# Side-chain replacements in a minibinder against PapD

The starting design was a 71-residue minibinder that laid its third strand alongside a strand of PapD, the periplasmic chaperone of P pilus assembly. Nothing was measured in a lab: the structures were predicted, and every outcome was judged by computation.

Target sequence: MMKRRKDRWALLLITSVLATLAGQTAQAAIALDRTRAIFNGGEKNLILNISNDNQKEPYLAQAWLEDAQGNKLTNYLRVTPPVQRVEPGAKSVIRITALPSSASLPQDRESVFYFSVREIPPRSDRANVLQLALQTRIKLFYRPASITPERFSRHDDQLVLHKVKGGFRVENPTPYYMTLLGIISKGNRAVEKSFVPVMIAPMSSETVKSSVSRDPQIITINDFGGKPVLPFLCQGSVCRADPVAVTQH

Starting binder: MLELIIRHNGLTFKVPVPIDPSDVDPDIKIIIYLNIKKSGDEVQETKIVIVRIKNGKISAEADDAEVEILQ

Folding the sequences together gives this model.
Amino acid sequence: MMKRRKDRWALLLITSVLATLAGQTAQAAIALDRTRAIFNGGEKNLILNISNDNQKEPYLAQAWLEDAQGNKLTNYLRVTPPVQRVEPGAKSVIRITALPSSASLPQDRESVFYFSVREIPPRSDRANVLQLALQTRIKLFYRPASITPERFSRHDDQLVLHKVKGGFRVENPTPYYMTLLGIISKGNRAVEKSFVPVMIAPMSSETVKSSVSRDPQIITINDFGGKPVLPFLCQGSVCRADPVAVTQH
Amino acid sequence: MLELIIRHNGLTFKVPVPIDPSDVDPDIKIIIYLNIKKSGDEVQETKIVIVRIKNGKISAEADDAEVEILQ
Repeated sequence: MMKRRKDRWALLLITSVLATLAGQTAQAAIALDRTRAIFNGGEKNLILNISNDNQKEPYLAQAWLEDAQGNKLTNYLRVTPPVQRVEPGAKSVIRITALPSSASLPQDRESVFYFSVREIPPRSDRANVLQLALQTRIKLFYRPASITPERFSRHDDQLVLHKVKGGFRVENPTPYYMTLLGIISKGNRAVEKSFVPVMIAPMSSETVKSSVSRDPQIITINDFGGKPVLPFLCQGSVCRADPVAVTQH
Repeated sequence: MLELIIRHNGLTFKVPVPIDPSDVDPDIKIIIYLNIKKSGDEVQETKIVIVRIKNGKISAEADDAEVEILQ
């Protein structure tokens, strides 16, 4: 005689949990049009697009800026409107405006800020209603007019890799922030799971762990959120972009 | 579309999030609320859990909350 009470209890628990979820929905509504933003210092403002992807209910969208330390920004740039209602399925905009104090920021390099948008779901008086509030926070780079890049230029080809014990010191000689997603060897397409992405400040360097030793290829994030892969050539302990690969892009 | 399984206080939620797990730029915070009816018809909004996705790492801020990725 086989005892099957454990199997019946497990089945009952699974069925009970599924039944509890049957009447509940949770879905994000407010979507932002980009994963990073560039504020061009020669312009008065930047427009960000948002949409309410919920087709049935209005949502509020809260928007704000933070400094590099995560504190609410009170100078340099302003967000308008700080709160707005977005009708079901509708699109709207958030405007970021340069204040006079932005002229006091370094004019020879980018400054980094953070833009956040948080949705507020409509109030419900009904019991047992599950609600979700999504907050999206992205990098916002203030780019002074004096460092406006030429159209279609790239900057990942200016990075310099210096071989060190256990990885690389990655030098960023550019006036731009550079985010490094990974280093891969020739013939591989996967970044090591242990690789820790890093944002490298202008005119600075960061050390990263990597097991790649020869023919490194770097993966970075460009202004449009693209993730180009660029081969590097090493001469001794110093690796530089492959000039052939640069011209093919 | 990434799906999260969130377990807290005997409740289980499937939460779709519009992120690419390899995308490190967005820092995502998810706040989940449940409106619970108490004594009579009064409705109380209860924050269940906060889930954060930062640099591809997922964490939860609620006691006894478990979060896993459904592929």

Binder residues Asp27, Lys29, Ile31, Tyr33 and Asn35 formed a ladder of backbone hydrogen bonds with the target stretch from Arg137 back to Asn128. Between those rungs, binder Ile28, Ile30 and Ile32 rested on target Thr136, Leu132 and Leu130. In the preceding binder loop, Val24 sat against target Leu181, while Asp25 formed salt bridges with target Arg36 and Lys139.

Each mutant was built on, and compared with, the best design up to that point, called the reference.

## 1. V24N

V24N made a far poorer predicted binder than the starting design. The binder's loop valine had packed against target Leu181, whereas asparagine only grazed target Leu181 and Pro197, and the binder adopted a different pose. A polar amide was probably a bad match for this nonpolar patch.

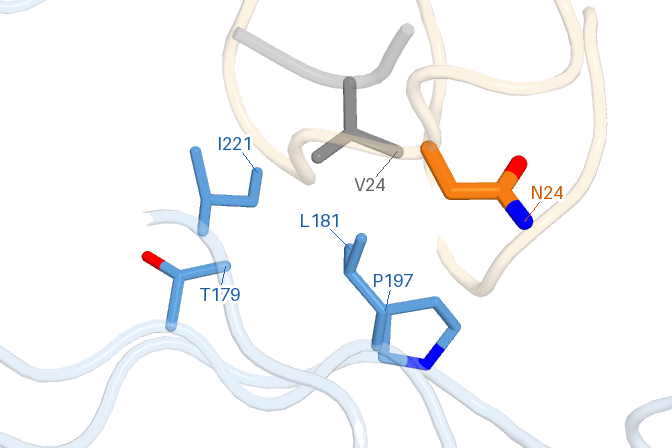
V24N near target Leu181 and Pro197, with the old side chain in gray, the new one in orange and target residues in blue. These views use one predicted model apiece and draw its polar contacts as dashes; some don't hold up in repeat predictions, and the text doesn't count them.

## 2. D27L and K37F

Together, D27L and K37F gave a much poorer predicted binder. Binder Asp27 had formed a salt bridge with target Arg137, and binder Lys37 had leaned on target Ala127. The mutant could not be placed reliably, so its contacts were unknown. Leucine cannot form that salt bridge, a plausible cost, but neither replacement was tested alone.

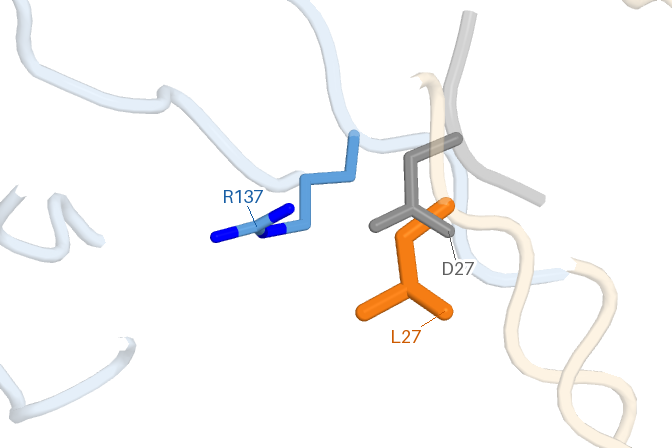
D27L beside target Arg137.

## 3. I31Y

The I31Y mutant was about as good a predicted binder as the reference and was not kept. Tyrosine preserved the binder strand's backbone bond to target Ala133 and added packing against target Arg118 and Ala133. There was evidently room for a ring here, but the extra contact brought no clear benefit.

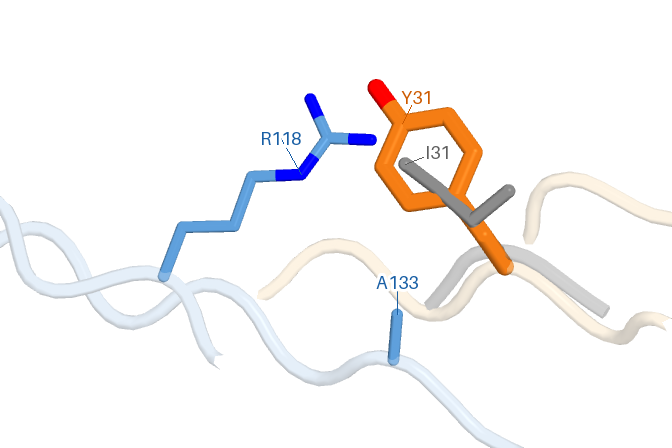
I31Y with target Arg118 and Ala133.

## 4. Y33I

Y33I produced a better predicted binder, which became the reference. Old and new residues made the same backbone bond to target Gln131, so the contact changes lay elsewhere. Binder Leu11 and Val15 gained packing on target Asn128 and Leu130, respectively, and binder Asp23 gained a salt bridge to target Lys227, while binder Leu34 left target Asn128. Isoleucine is beta-branched and favors strands, so it may have steadied the pairing.

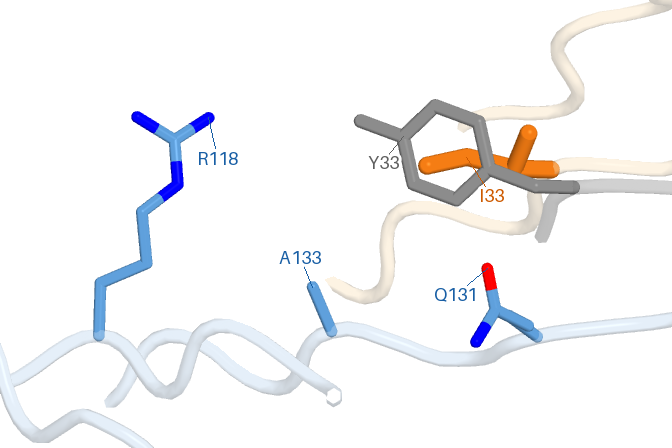
Y33I with target Arg118, Gln131 and Ala133.

## 5. Q44I

Adding Q44I to the Y33I reference left a far poorer predicted binder. Gln44, in a binder loop, had only brushed target Arg126, and isoleucine found no lasting partner. Binder Pro18 also lost its contact with target Ala28. These small changes did not explain so large a drop.

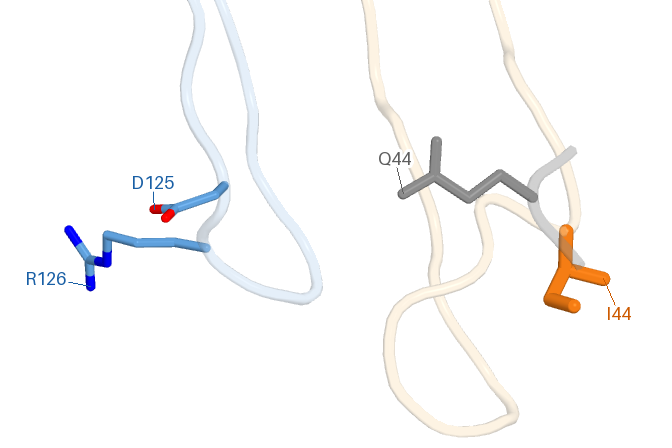
Q44I near target Asp125 and Arg126.

## 6. D23N

With D23N, the design was a poorer predicted binder. The salt bridge from the binder's loop aspartate to target Lys227 gave way to glancing contacts with target Thr35 and Lys227. Since asparagine has nearly the same shape as aspartate, the missing charge was the likely cause.

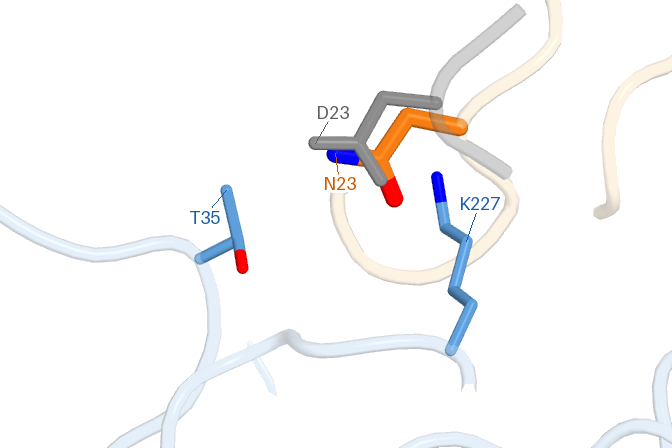
D23N with target Thr35 and Lys227.

## 7. I36V

I36V yielded a much poorer predicted binder. At this position in the binder's third strand, both side chains merely skimmed target Asn128. Yet the pose shifted, and the contacts that binder Leu11, Val15 and Asp23 had gained with Y33I disappeared. The lost methyl group may have supported the binder's own fold, though the local target contacts offered no explanation.

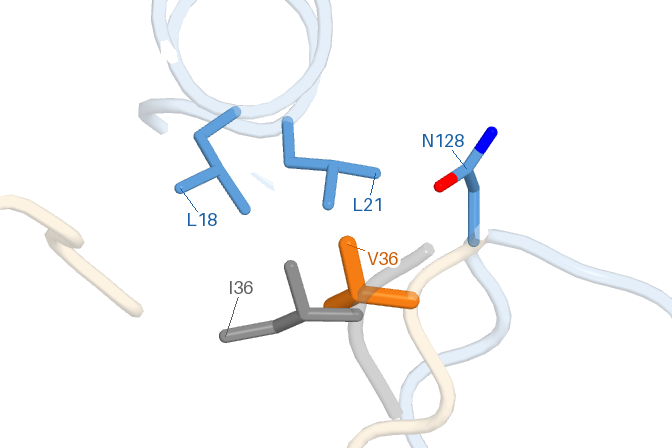
I36V with target Leu18, Leu21 and Asn128, the old binder overlaid on the new pose.

## 8. K38P and Q44I

The mutant carrying K38P and Q44I was a far poorer predicted binder. Binder Lys38 had no stable target contact, and proline only just reached target Asn128, while binder Ile44 again found no partner. The pose moved, taking binder Ile30 and Ile32 off target Leu132 and Leu130. Q44I had already been very damaging alone, so the proline's share was unclear.

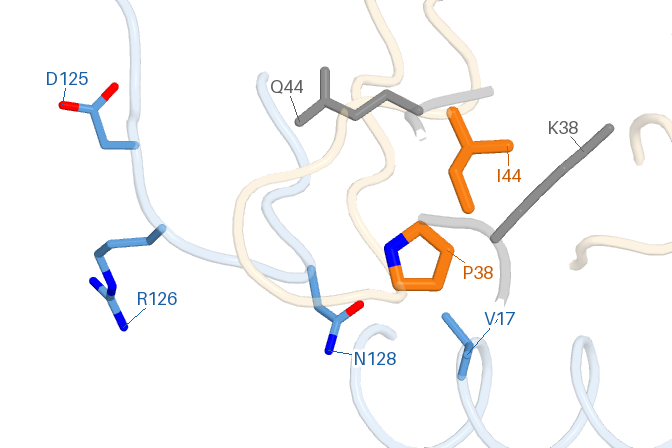
Q44I and K38P with target Val17, Asp125, Arg126 and Asn128.

## 9. K29N and I32Y

Combining K29N with I32Y made a much poorer predicted binder. Binder Lys29 had packed on target Gln135 and bonded to its backbone, but asparagine kept only faint contact there. Binder Tyr32 lay on target Leu132, whereas isoleucine had lain on Leu130, and the pose shifted. Asparagine's weak strand preference or tyrosine's bulk could each have disturbed the pairing.

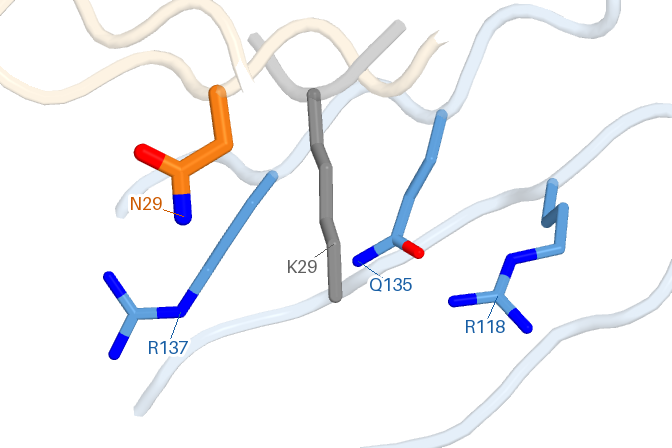
K29N with target Arg118, Gln135 and Arg137.

## 10. D23L

D23L resulted in a poorer predicted binder. Leucine gave up the salt bridge to target Lys227 and made no steady contact in return. Binder Leu11 also left target Asn128, and binder Asp25 lost its backbone hydrogen bond to target Lys139. As with D23N, the result suggested that this loop position benefited from a negative charge.

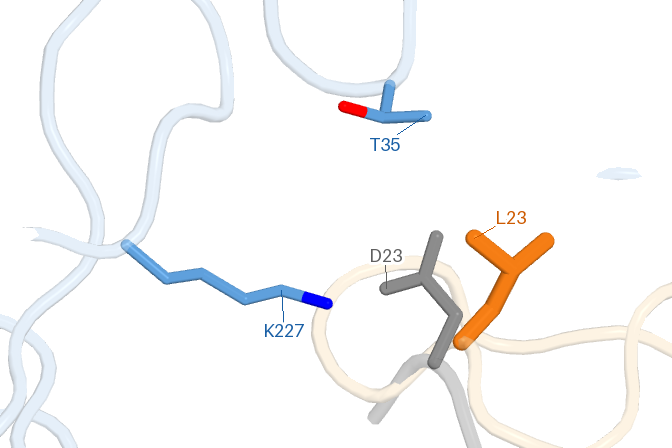
D23L with target Thr35 and Lys227.

## 11. V15T

V15T was neither a better nor a poorer predicted binder to any clear degree, and the Y33I reference stayed. In the binder's second strand, threonine retained valine's packing on target Leu130 and Leu132, and it also touched target Ala26 and hydrogen-bonded to its backbone. The similar branched shape probably preserved the fit, while the new bond may only have offset the cost of burying a hydroxyl.

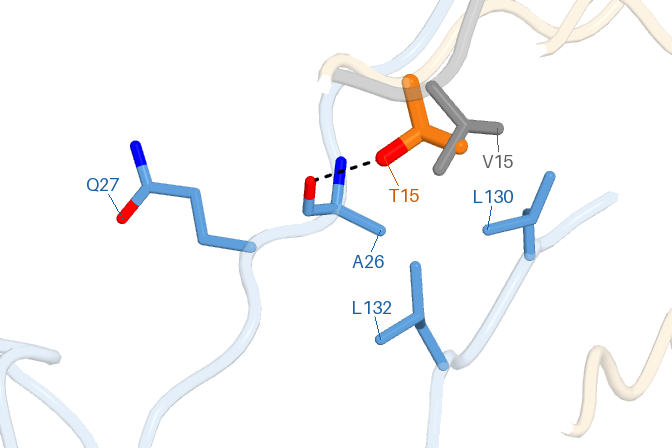
V15T with target Ala26, Leu130 and Leu132.

## 12. V24W

A far poorer predicted binder came from V24W. Where the binder's valine had rested on target Leu181, tryptophan spread across target Lys139, Thr179, Leu181 and Pro197. The wider contact did not itself explain the loss. Taken with V24N, it suggested that the site suited a side chain both nonpolar and compact.

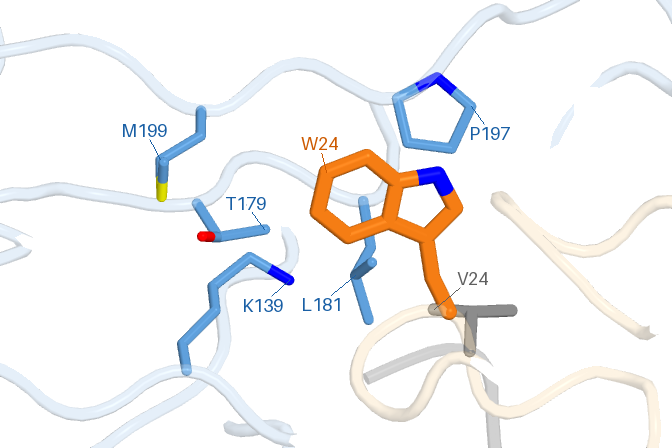
V24W with target Lys139, Thr179, Leu181 and Pro197.

## 13. K14T and I33H

K14T plus I33H gave a much poorer predicted binder. Binder Lys14 had grazed target Leu21, whereas threonine paired with the backbone of target Ala26. Binder residue 33 switched its backbone partner from target Gln131 to Ala133, and the histidine also met target Arg118 and hydrogen-bonded to Gln135. The strand appeared to have slipped by two residues, though the slip could not be assigned to either replacement.

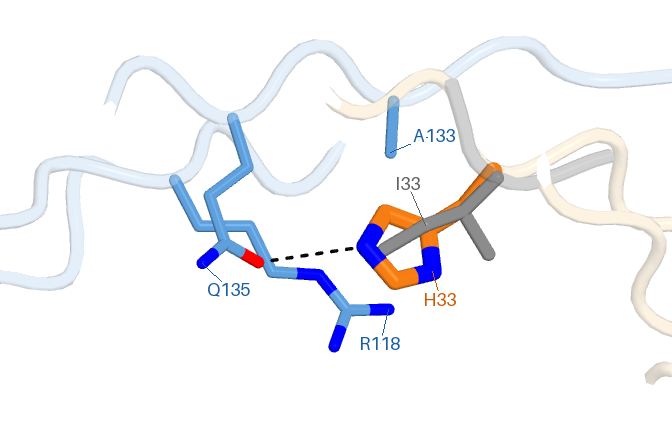
I33H with target Arg118, Ala133 and Gln135, the old binder overlaid on the new pose.

## 14. I30V

The I30V mutant was a far poorer predicted binder. Midway along the binder's pairing strand, isoleucine had packed on target Leu132, and valine touched both Leu132 and Leu134 in a shifted pose. Binder Leu11 and Pro18 lost their hold on target Asn128 and Ala28. The longer isoleucine may have set the spacing that those outlying contacts needed.

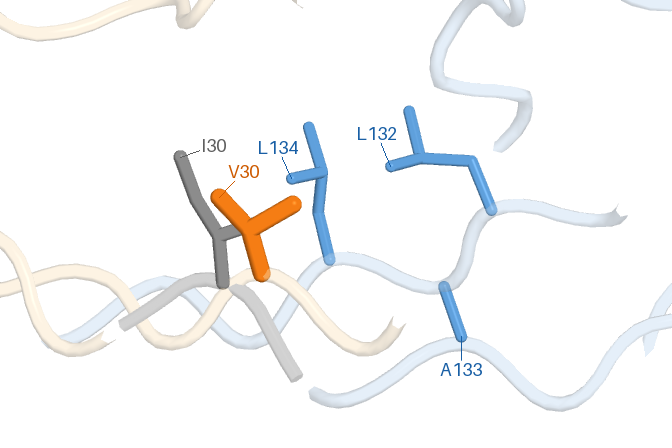
I30V with target Leu132, Ala133 and Leu134.

## 15. P26V and I58V

Pairing P26V with I58V led to a poorer predicted binder. Binder Val26 kept proline's contact with target Thr35 and added target Ile138. Residue 58, in the binder's fifth strand, had no steady target contact before or after. Elsewhere, binder Pro18 left target Ala28, and the binder lost the Asp23 salt bridge and the Asp25 backbone bond. Either replacement could have been responsible, and the mutant was dropped.

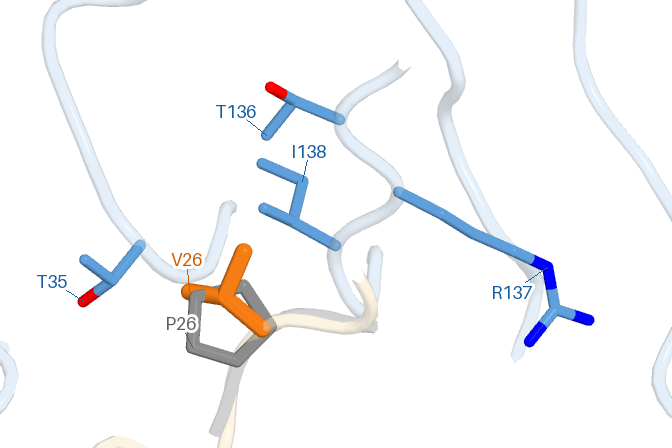
P26V with target Thr35 and Ile138.

## 16. I33N

I33N made the design a much poorer predicted binder. Asparagine kept the backbone bond to target Gln131, but the pose shifted, and farther along the ladder binder Asp27 lost its backbone pairing with target Arg137. Isoleucine had thus outperformed tyrosine, asparagine and, in a double mutant, histidine, consistent with a preference for a branched, nonpolar strand former.

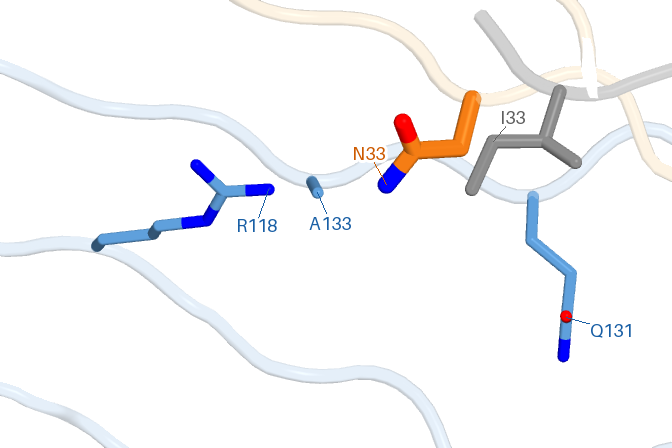
I33N with target Arg118, Gln131 and Ala133.

## 17. I19V and P26V

With I19V and P26V, the mutant was a better predicted binder, and both replacements were kept. Binder Ile19, a loop residue, had scarcely reached target Leu134, whereas valine packed against it. Binder Val26 again added target Ile138 to the Thr35 contact. This nonpolar packing may have outweighed the loss of the binder's Asp23 salt bridge and Asp25 backbone bond. P26V had fared differently alongside I58V, so its partner mattered, but neither replacement here was isolated.

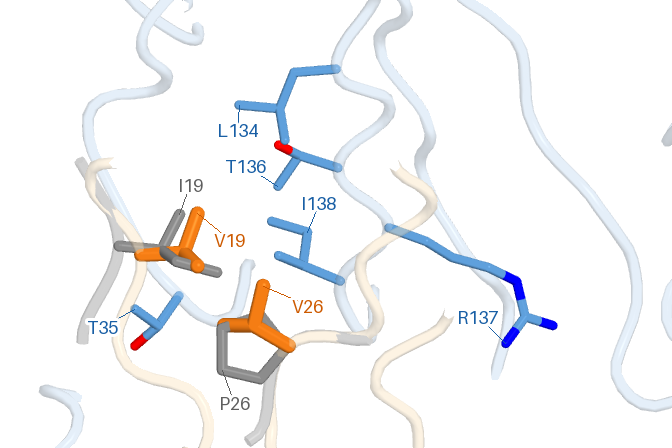
P26V and I19V with target Thr35, Leu134 and Ile138.

## What the predictions favored

The best design carried I19V, P26V and Y33I. It was a far better predicted binder than the start, with a confidently modelled interface.

Final binder: MLELIIRHNGLTFKVPVPVDPSDVDVDIKIIIILNIKKSGDEVQETKIVIVRIKNGKISAEADDAEVEILQ

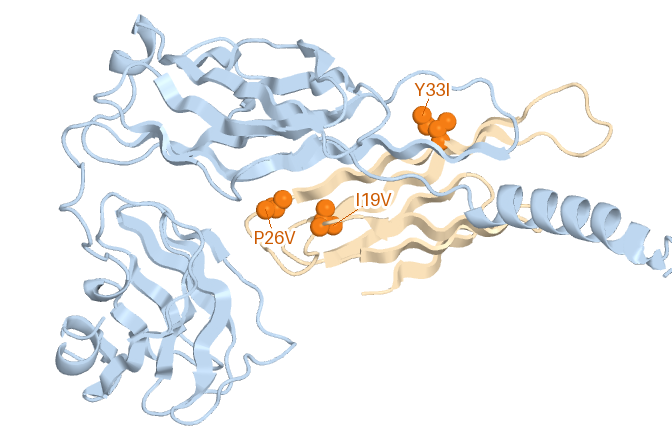
The final complex, with PapD in pale blue, the binder in pale orange and the I19V, P26V and Y33I side chains as orange spheres.

Above all, the predictions favored a binder strand, from Asp27 to Asn35, held in register with the target's Asn128 to Arg137. Isoleucine was preferred at binder positions 30 and 33. Binder Ile30 covered target Leu132, while binder Ile6, Phe13, Val15, Ile32 and Leu34 formed a nonpolar cluster around target Leu130. Tyrosine at binder position 31 and threonine at 15 were tolerated without gain.

In the binder loop before that strand, the favored design had compact valines at 19, 24 and 26, facing target Leu134, Leu181 and Ile138. Acidic residues complemented the target's basic ones, with binder Asp25 meeting target Arg36 and Lys139, and binder Asp27 meeting target Arg137. Aspartate was also preferred at binder position 23, although its salt bridge was absent from the final model.

The predictions disfavored a polar or bulky residue at binder position 24, asparagine at 33, shortening Ile30 or Ile36, and isoleucine in place of Gln44. Added contacts alone were an unreliable guide, and every mutant that shifted the pose was a far poorer predicted binder.